# Substitutions in a minibinder against a bleomycin resistance protein

The target is a bleomycin resistance protein from Deinococcus, possibly a single domain of it. The binder is a helical miniprotein of 71 residues.

Target sequence: MTTDNLSHVPVTEWAPLVPELTVSDLARSLDIYTRLFGFTLNYTRPGFAYLSLGRVQWMLEQAQADGGWQTGPLERPFGRGINFQMVVPDLDALHDRLVDAGYRLFRPLSSETYMEGDTPHTQRQVLVQDPDGYLLRFTD

Starting binder sequence: MPKTPEDMTEEDAEEFIEENEDFLKDYKPSPKVLLFIIKMRAKQFAEENGEPPSEDLKDFVFKVVERIKKQ

Predicted starting complex, target first:
Amino acid sequence: MTTDNLSHVPVTEWAPLVPELTVSDLARSLDIYTRLFGFTLNYTRPGFAYLSLGRVQWMLEQAQADGGWQTGPLERPFGRGINFQMVVPDLDALHDRLVDAGYRLFRPLSSETYMEGDTPHTQRQVLVQDPDGYLLRFTD
Amino acid sequence: MPKTPEDMTEEDAEEFIEENEDFLKDYKPSPKVLLFIIKMRAKQFAEENGEPPSEDLKDFVFKVVERIKKQ
Repeated sequence: MTTDNLSHVPVTEWAPLVPELTVSDLARSLDIYTRLFGFTLNYTRPGFAYLSLGRVQWMLEQAQADGGWQTGPLERPFGRGINFQMVVPDLDALHDRLVDAGYRLFRPLSSETYMEGDTPHTQRQVLVQDPDGYLLRFTD
Repeated sequence: MPKTPEDMTEEDAEEFIEENEDFLKDYKPSPKVLLFIIKMRAKQFAEENGEPPSEDLKDFVFKVVERIKKQ
């Protein structure tokens, strides 16, 4: 008799920072994160998913009735005052998937220059909100 | 296909995907992702209705996938 209903896709090295986002509907978020944003589902627990995309590691947790670890009430858009910048393996493919699916972009694919003191840094970026409104900034 | 979502395995999800490519068309989940979504939707249903889904598992899977494809 076996209990392995899901295979484990190992994480080769734990990232030094892994955000855990409380989401209103884990099934919907998981669909969007894997199908459109391109994340790999590494492993799960009840109400919990661990994901990766290139060097990015991510956690999603189903909002619980008892509030869990929530620091206050969650109202859409979730994650107010934050954006998550992440370098992804194939920004063009991600962008094309979003456009083909009709997924709303917070900001379209663009090339932006940011200064570190007098040093310019140019990166391409695409910004989206996930199903709960968390602001994601995909770069290459 | 087993009788309940609780008994569904990754192999069952893989078989469903292989047997229903025409239905799935552009939606191409991994078997692991599909399985987890089905189990979560079944749990959500039970929480909302006080009982697990009564329909045949295959019909439930089709319904869940149809919902996804509408997104």

The site on the target spans an N-terminal loop (including Asn5, Leu6 and Ser7), a helical stretch from Leu26 to Arg35 with Asp25 just before it, and the strand residues Leu41 and Thr44.

All structures here are models, and every effect on binding is predicted from them rather than measured. Each variant is compared with the baseline, the best design up to that point. Substitutions are always in the binder.

## Ile68 to Val

Ile68, in the binder's third helix, only grazes target Asp31 and Arg35. What happens with the shorter valine?

Result: The substitution is predicted to be deleterious, so Ile68 stays. The variant has no reliably modeled binding arrangement. Such light contacts explain little, though the missing carbon might matter for packing within the binder.

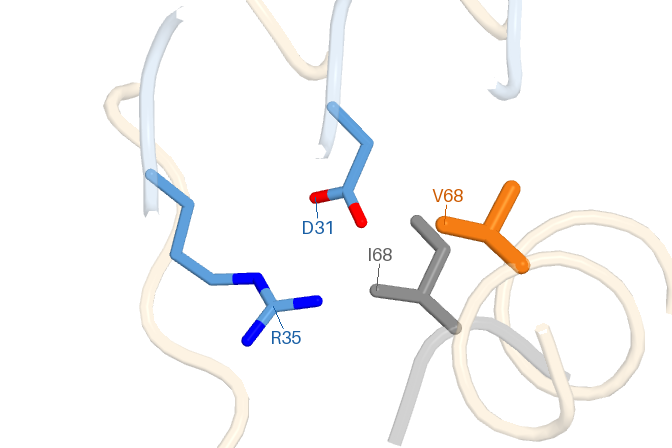
Ile68 to Val beside target Asp31 and Arg35, with the old side chain in gray, the new one in orange and target residues in blue. Only one of the repeated predictions is pictured each time, with dashes for its possible hydrogen bonds; the text goes by what most predictions agree on, which may be fewer bonds.

## Glu10 to Ser

Glu10, in the first helix, hydrogen-bonds to both the backbone and side chain of target Ser7. How does serine compare?

Result: Serine is expected to hurt, and Glu10 is retained. The model cannot place this variant with confidence. Serine is probably too short to make the same bonds.

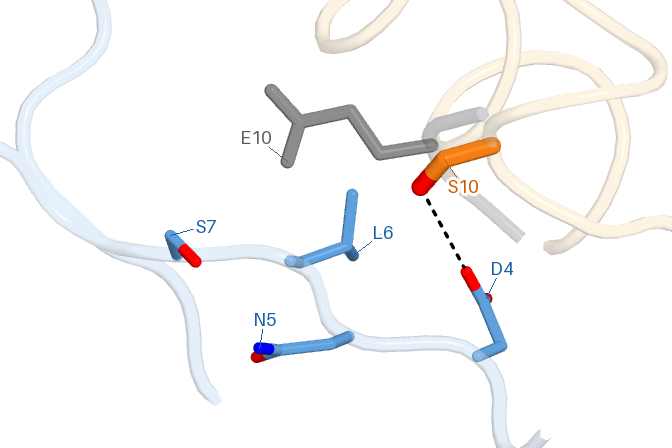
Glu10 to Ser near target Asp4, Asn5, Leu6 and Ser7.

## Phe36 to Ile

Phe36, in the second helix, rests against target Leu6, Leu26, Leu30, Leu41 and Thr44. What does replacing its ring with isoleucine do?

Result: The change is predicted to be beneficial, and Ile36 enters the baseline. It keeps these contacts except Leu26. Elsewhere, binder Tyr27 gains a hydrogen bond to target Asp31, while binder Val33 leaves target Leu41. Isoleucine still suits the largely nonpolar patch and may let the binder settle differently.

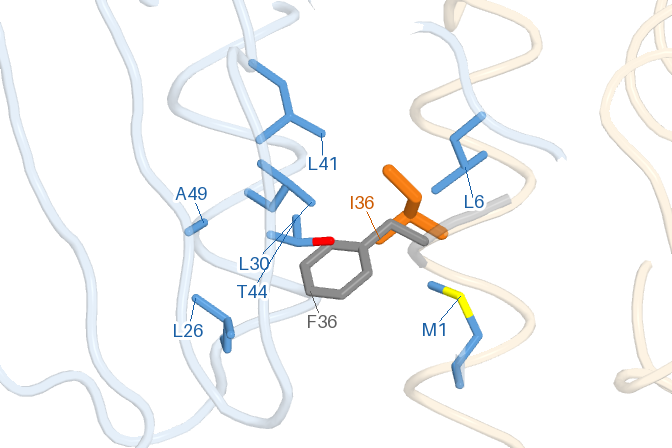
Phe36 to Ile among target Leu6, Leu26, Leu30, Leu41 and Thr44.

## Lys39 to Trp and Met40 to Trp

In the second helix, Lys39 has no lasting target contact, while Met40 lies against target Leu26, Ala27 and Leu30. What if both become tryptophan?

Result: Together they are expected to hurt, and neither is kept. Trp39 reaches target Met1, Thr2, Asn5 and Leu6. Trp40 keeps Leu26 and Ala27, loses Leu30, and adds Pro46, Gly47 and Gln62. The rings may fit poorly despite touching more surface, but their effects cannot be separated.

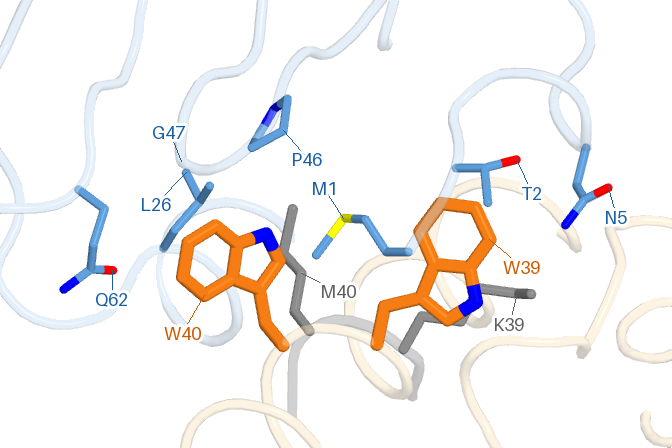
Lys39 to Trp and Met40 to Trp, with target Met1, Thr2, Asn5, Leu26, Pro46, Gly47 and Gln62.

## Met40 to Ser

Met40 covers target Leu26, Ala27 and Leu30. How does a small polar residue fare here?

Result: The predicted effect is deleterious, so methionine remains. Ser40 merely brushes Ala27. Binder Lys32 and Ile36 also lose their contacts with target Leu41, and binder Leu35 leaves target Leu6. Methionine's flexible nonpolar chain probably fills this patch and steadies the helix.

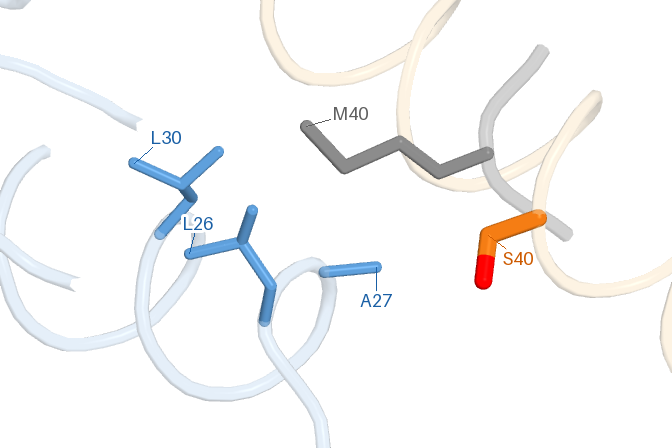
Met40 to Ser beside target Leu26, Ala27 and Leu30.

## Ile36 to Tyr

Ile36 sits against target Leu6, Leu30, Leu41 and Thr44. What follows from a ring bearing a hydroxyl?

Result: Tyrosine is predicted to be roughly neutral, and the baseline keeps Ile36. Tyr36 trades Leu41 for Leu26 and hydrogen-bonds to the backbone of target Arg45 and Phe48. Binder Val33 gains packing, but binder Tyr27 and Lys32 lose hydrogen bonds to target Asp31 and Leu41 respectively, and binder Met40 leaves target Leu30. Gains and losses plausibly cancel.

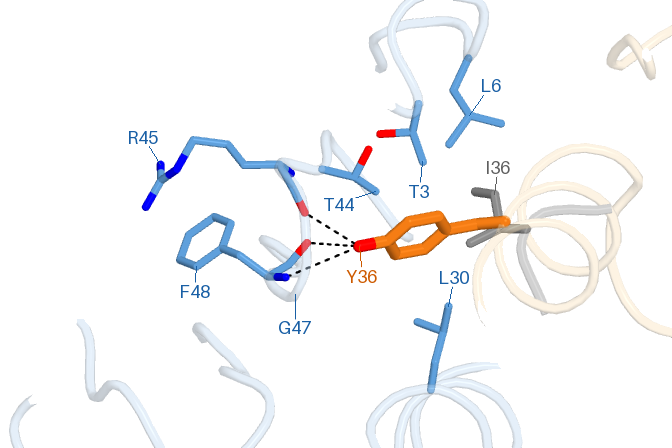
Ile36 to Tyr with target Leu6, Leu30, Thr44, Arg45 and Phe48.

## Ile37 to Leu

Ile37, in the second helix, leans on target Asp31. What is the effect of its isomer, leucine?

Result: Leucine is expected to hurt and is not adopted. No dependable model of the complex emerges. Since size is unchanged, the position of the branch may matter, although the contacts do not show how.

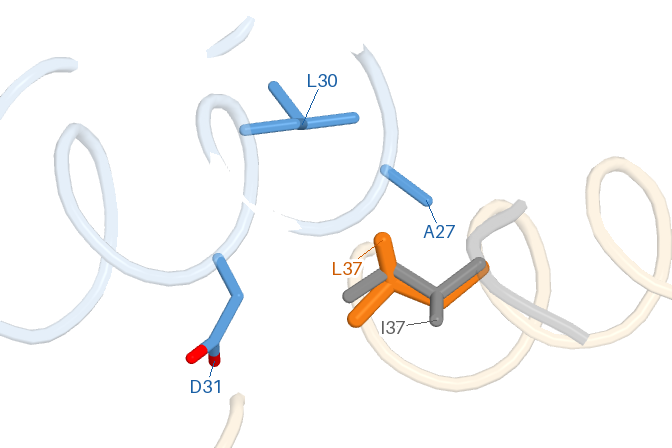
Ile37 to Leu near target Ala27, Leu30 and Asp31.

## Thr9 to Ile

Thr9, in the loop before the first helix, touches target Asn5. What if it becomes the nonpolar isoleucine?

Result: This is predicted to be strongly deleterious, and Thr9 stays. The variant's position on the target is uncertain. Threonine often caps the start of a helix with its hydroxyl, so isoleucine might unsettle the segment that presents binder Glu10.

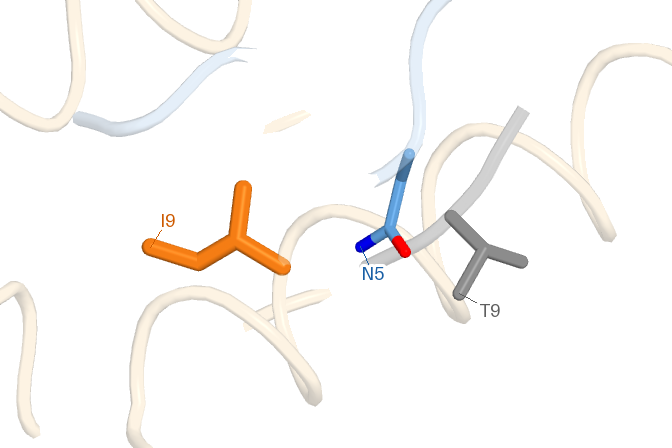
Thr9 to Ile near target Asn5, with the variant laid onto the earlier design's pose.

## Tyr27 to Glu

Tyr27, in a binder loop, hydrogen-bonds to target Asp31 and lies against target Arg35. How does glutamate perform beside these charged residues?

Result: It is expected to hurt badly, leaving the baseline unchanged. The model finds no trustworthy placement. Glutamate could pair with Arg35, but it removes the ring and the hydrogen-bond donor, and probably repels Asp31.

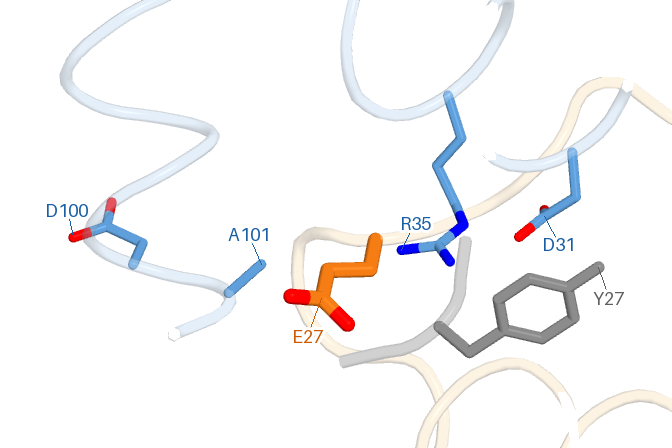
Tyr27 to Glu with target Asp31, Arg35, Asp100 and Ala101.

## Arg41 to Asn

Arg41, in the second helix, forms a salt bridge with target Asp25 and touches target Ala27. What does asparagine do in its place?

Result: The prediction is strongly deleterious, so Arg41 is retained. The binder can no longer be positioned reliably. Short and uncharged, asparagine cannot form the salt bridge, which likely accounts for the loss.

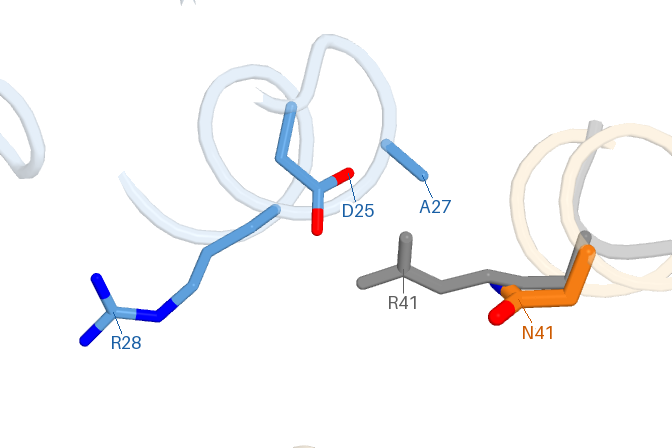
Arg41 to Asn near target Asp25, Ala27 and Arg28.

## Lys39 to Gln

Lys39 makes no persistent contact with the target. What happens when it becomes the uncharged glutamine?

Result: The change is predicted to be neutral, and Lys39 stays. Gln39 forms no lasting contact either, suggesting that this charge contributes little.

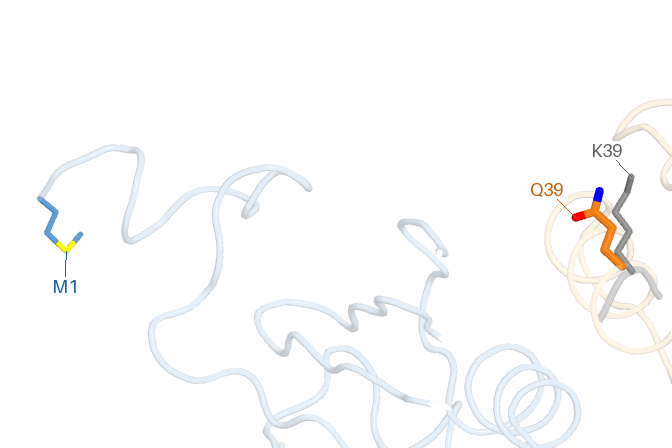
Lys39 to Gln near target Met1.

## Ser30 to Gln

Ser30, in the loop before the second helix, has no regular partner on the target. How does the longer glutamine fare?

Result: Glutamine is expected to help and joins the baseline. Gln30 just reaches target Phe39, and binder Val33 regains target Leu41. The direct contact is faint, so the benefit may come from a small shift of the neighboring helix.

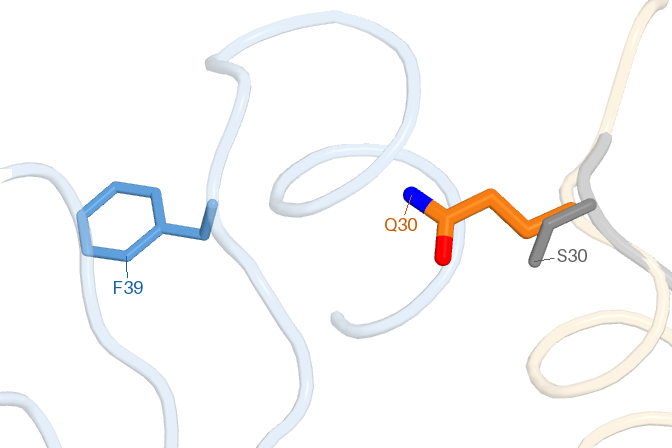
Ser30 to Gln beside target Phe39.

## Lys32 to Arg and Lys69 to Arg

Lys32, in the second helix, touches target Leu6, Ser7 and Leu41 and hydrogen-bonds to the backbone of the latter two. Lys69, in the third, has no stable target contact. What if both become arginine?

Result: The pair is predicted to be beneficial, and both are carried forward. Arg32 keeps the backbone bonds but packs only against Ser7, while Arg69 makes no lasting contact. Binder Tyr27 gains packing with target Asp31, as does binder Ile68 with target Ala27 and Arg28. Arginine's broad tip may suit backbone carbonyls, but neither substitution can be credited alone.

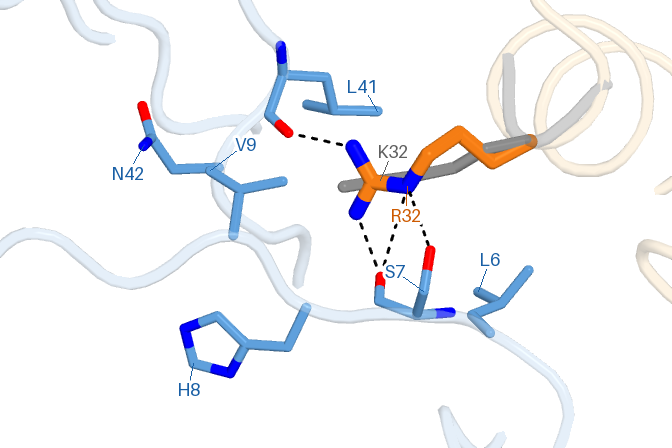
Lys32 to Arg with target Leu6, Ser7, His8, Val9, Leu41 and Asn42.

## Met8 to Arg and Leu35 to Asn

In this baseline, neither Met8, in the N-terminal loop, nor Leu35, in the second helix, touches the target consistently. What comes of making them arginine and asparagine?

Result: The combination is expected to hurt severely and is dropped. Its binding arrangement is unresolved, and the contacts offer no explanation. Either nonpolar residue might support the binder's fold, and asparagine tends to weaken helices.

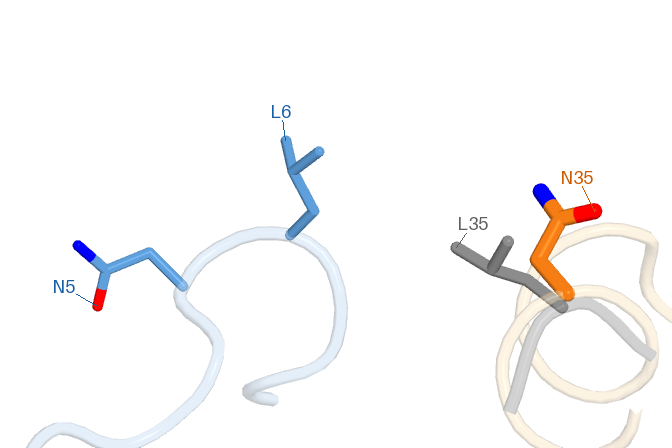
Leu35 to Asn near target Asn5 and Leu6.

## Ile36 to Val

Ile36 now makes only light contact with target Leu30, Leu41 and Thr44. What does the shorter valine do here?

Result: Valine is predicted to be beneficial and enters the baseline. Val36 nestles against target Leu6, Leu41 and Thr44. Binder Glu10 gains packing with target Leu6 and Ser7, and binder Arg32 with Leu6. Valine may allow a closer approach to the target's N-terminal loop, though tyrosine's earlier result shows that size is not the whole story.

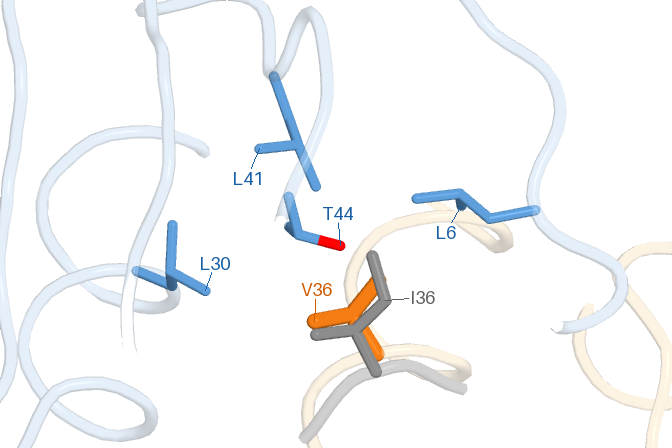
Ile36 to Val among target Leu6, Leu30, Leu41 and Thr44.

## Glu10 to Asp and Arg41 to Gln

Glu10 lies against target Leu6 and Ser7 and hydrogen-bonds to Ser7, while Arg41 pairs with target Asp25. What happens with aspartate and glutamine in their places?

Result: Jointly they are expected to hurt, so neither is kept. Asp10 scarcely reaches Ser7, and Gln41 touches target Ala27 without a salt bridge. Binder Arg67 pairs with Asp25 instead, and binder Lys39 meets target Leu6, but binder Met8, Arg32 and Val33 lose contacts. Lost reach and lost charge could each contribute, consistent with the earlier single substitutions.

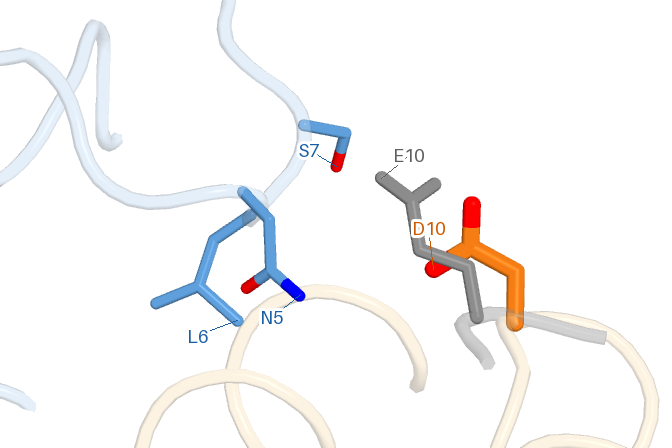
Glu10 to Asp beside target Asn5, Leu6 and Ser7.

## The final design

The best design carries Ser30 to Gln, Lys32 to Arg, Phe36 to Val and Lys69 to Arg. Its interface is modeled with confidence, and it is predicted to bind far better than the starting design.

Final binder sequence: MPKTPEDMTEEDAEEFIEENEDFLKDYKPQPRVLLVIIKMRAKQFAEENGEPPSEDLKDFVFKVVERIRKQ

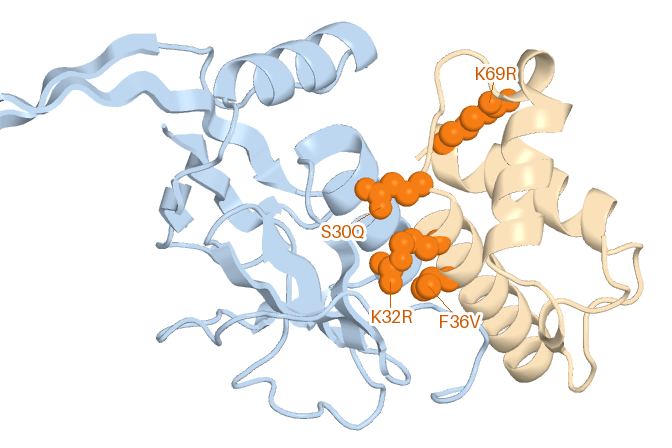
The whole final complex, with the target in pale blue, the binder in pale orange and side chains that differ from the start as orange spheres.

## What this target wants from a binder

The predictions favor a nonpolar face on the binder's second helix. Val36 meets target Leu6, Leu41 and Thr44, and flexible Met40 covers target Leu26, Ala27 and Leu30, flanked by binder Val33, Leu35 and Ile37. At position 36, valine or isoleucine is preferred to phenylalanine, while tyrosine roughly matches isoleucine.

Around this face, the models favor polar side chains with reach: Glu10 for target Ser7, Tyr27 for target Asp31 and Arg35, Arg41 for target Asp25, and a long basic residue at 32 for the backbone of target Ser7 and Leu41. They also favor Thr9, Gln30 and Ile68 in the binder.

The predictions argue against shortening binder residues 10, 40, 41 or 68, an acid at 27, isoleucine at 9 and leucine at 37. Paired tryptophans at 39 and 40 are disfavored too, as is Arg8 combined with Asn35.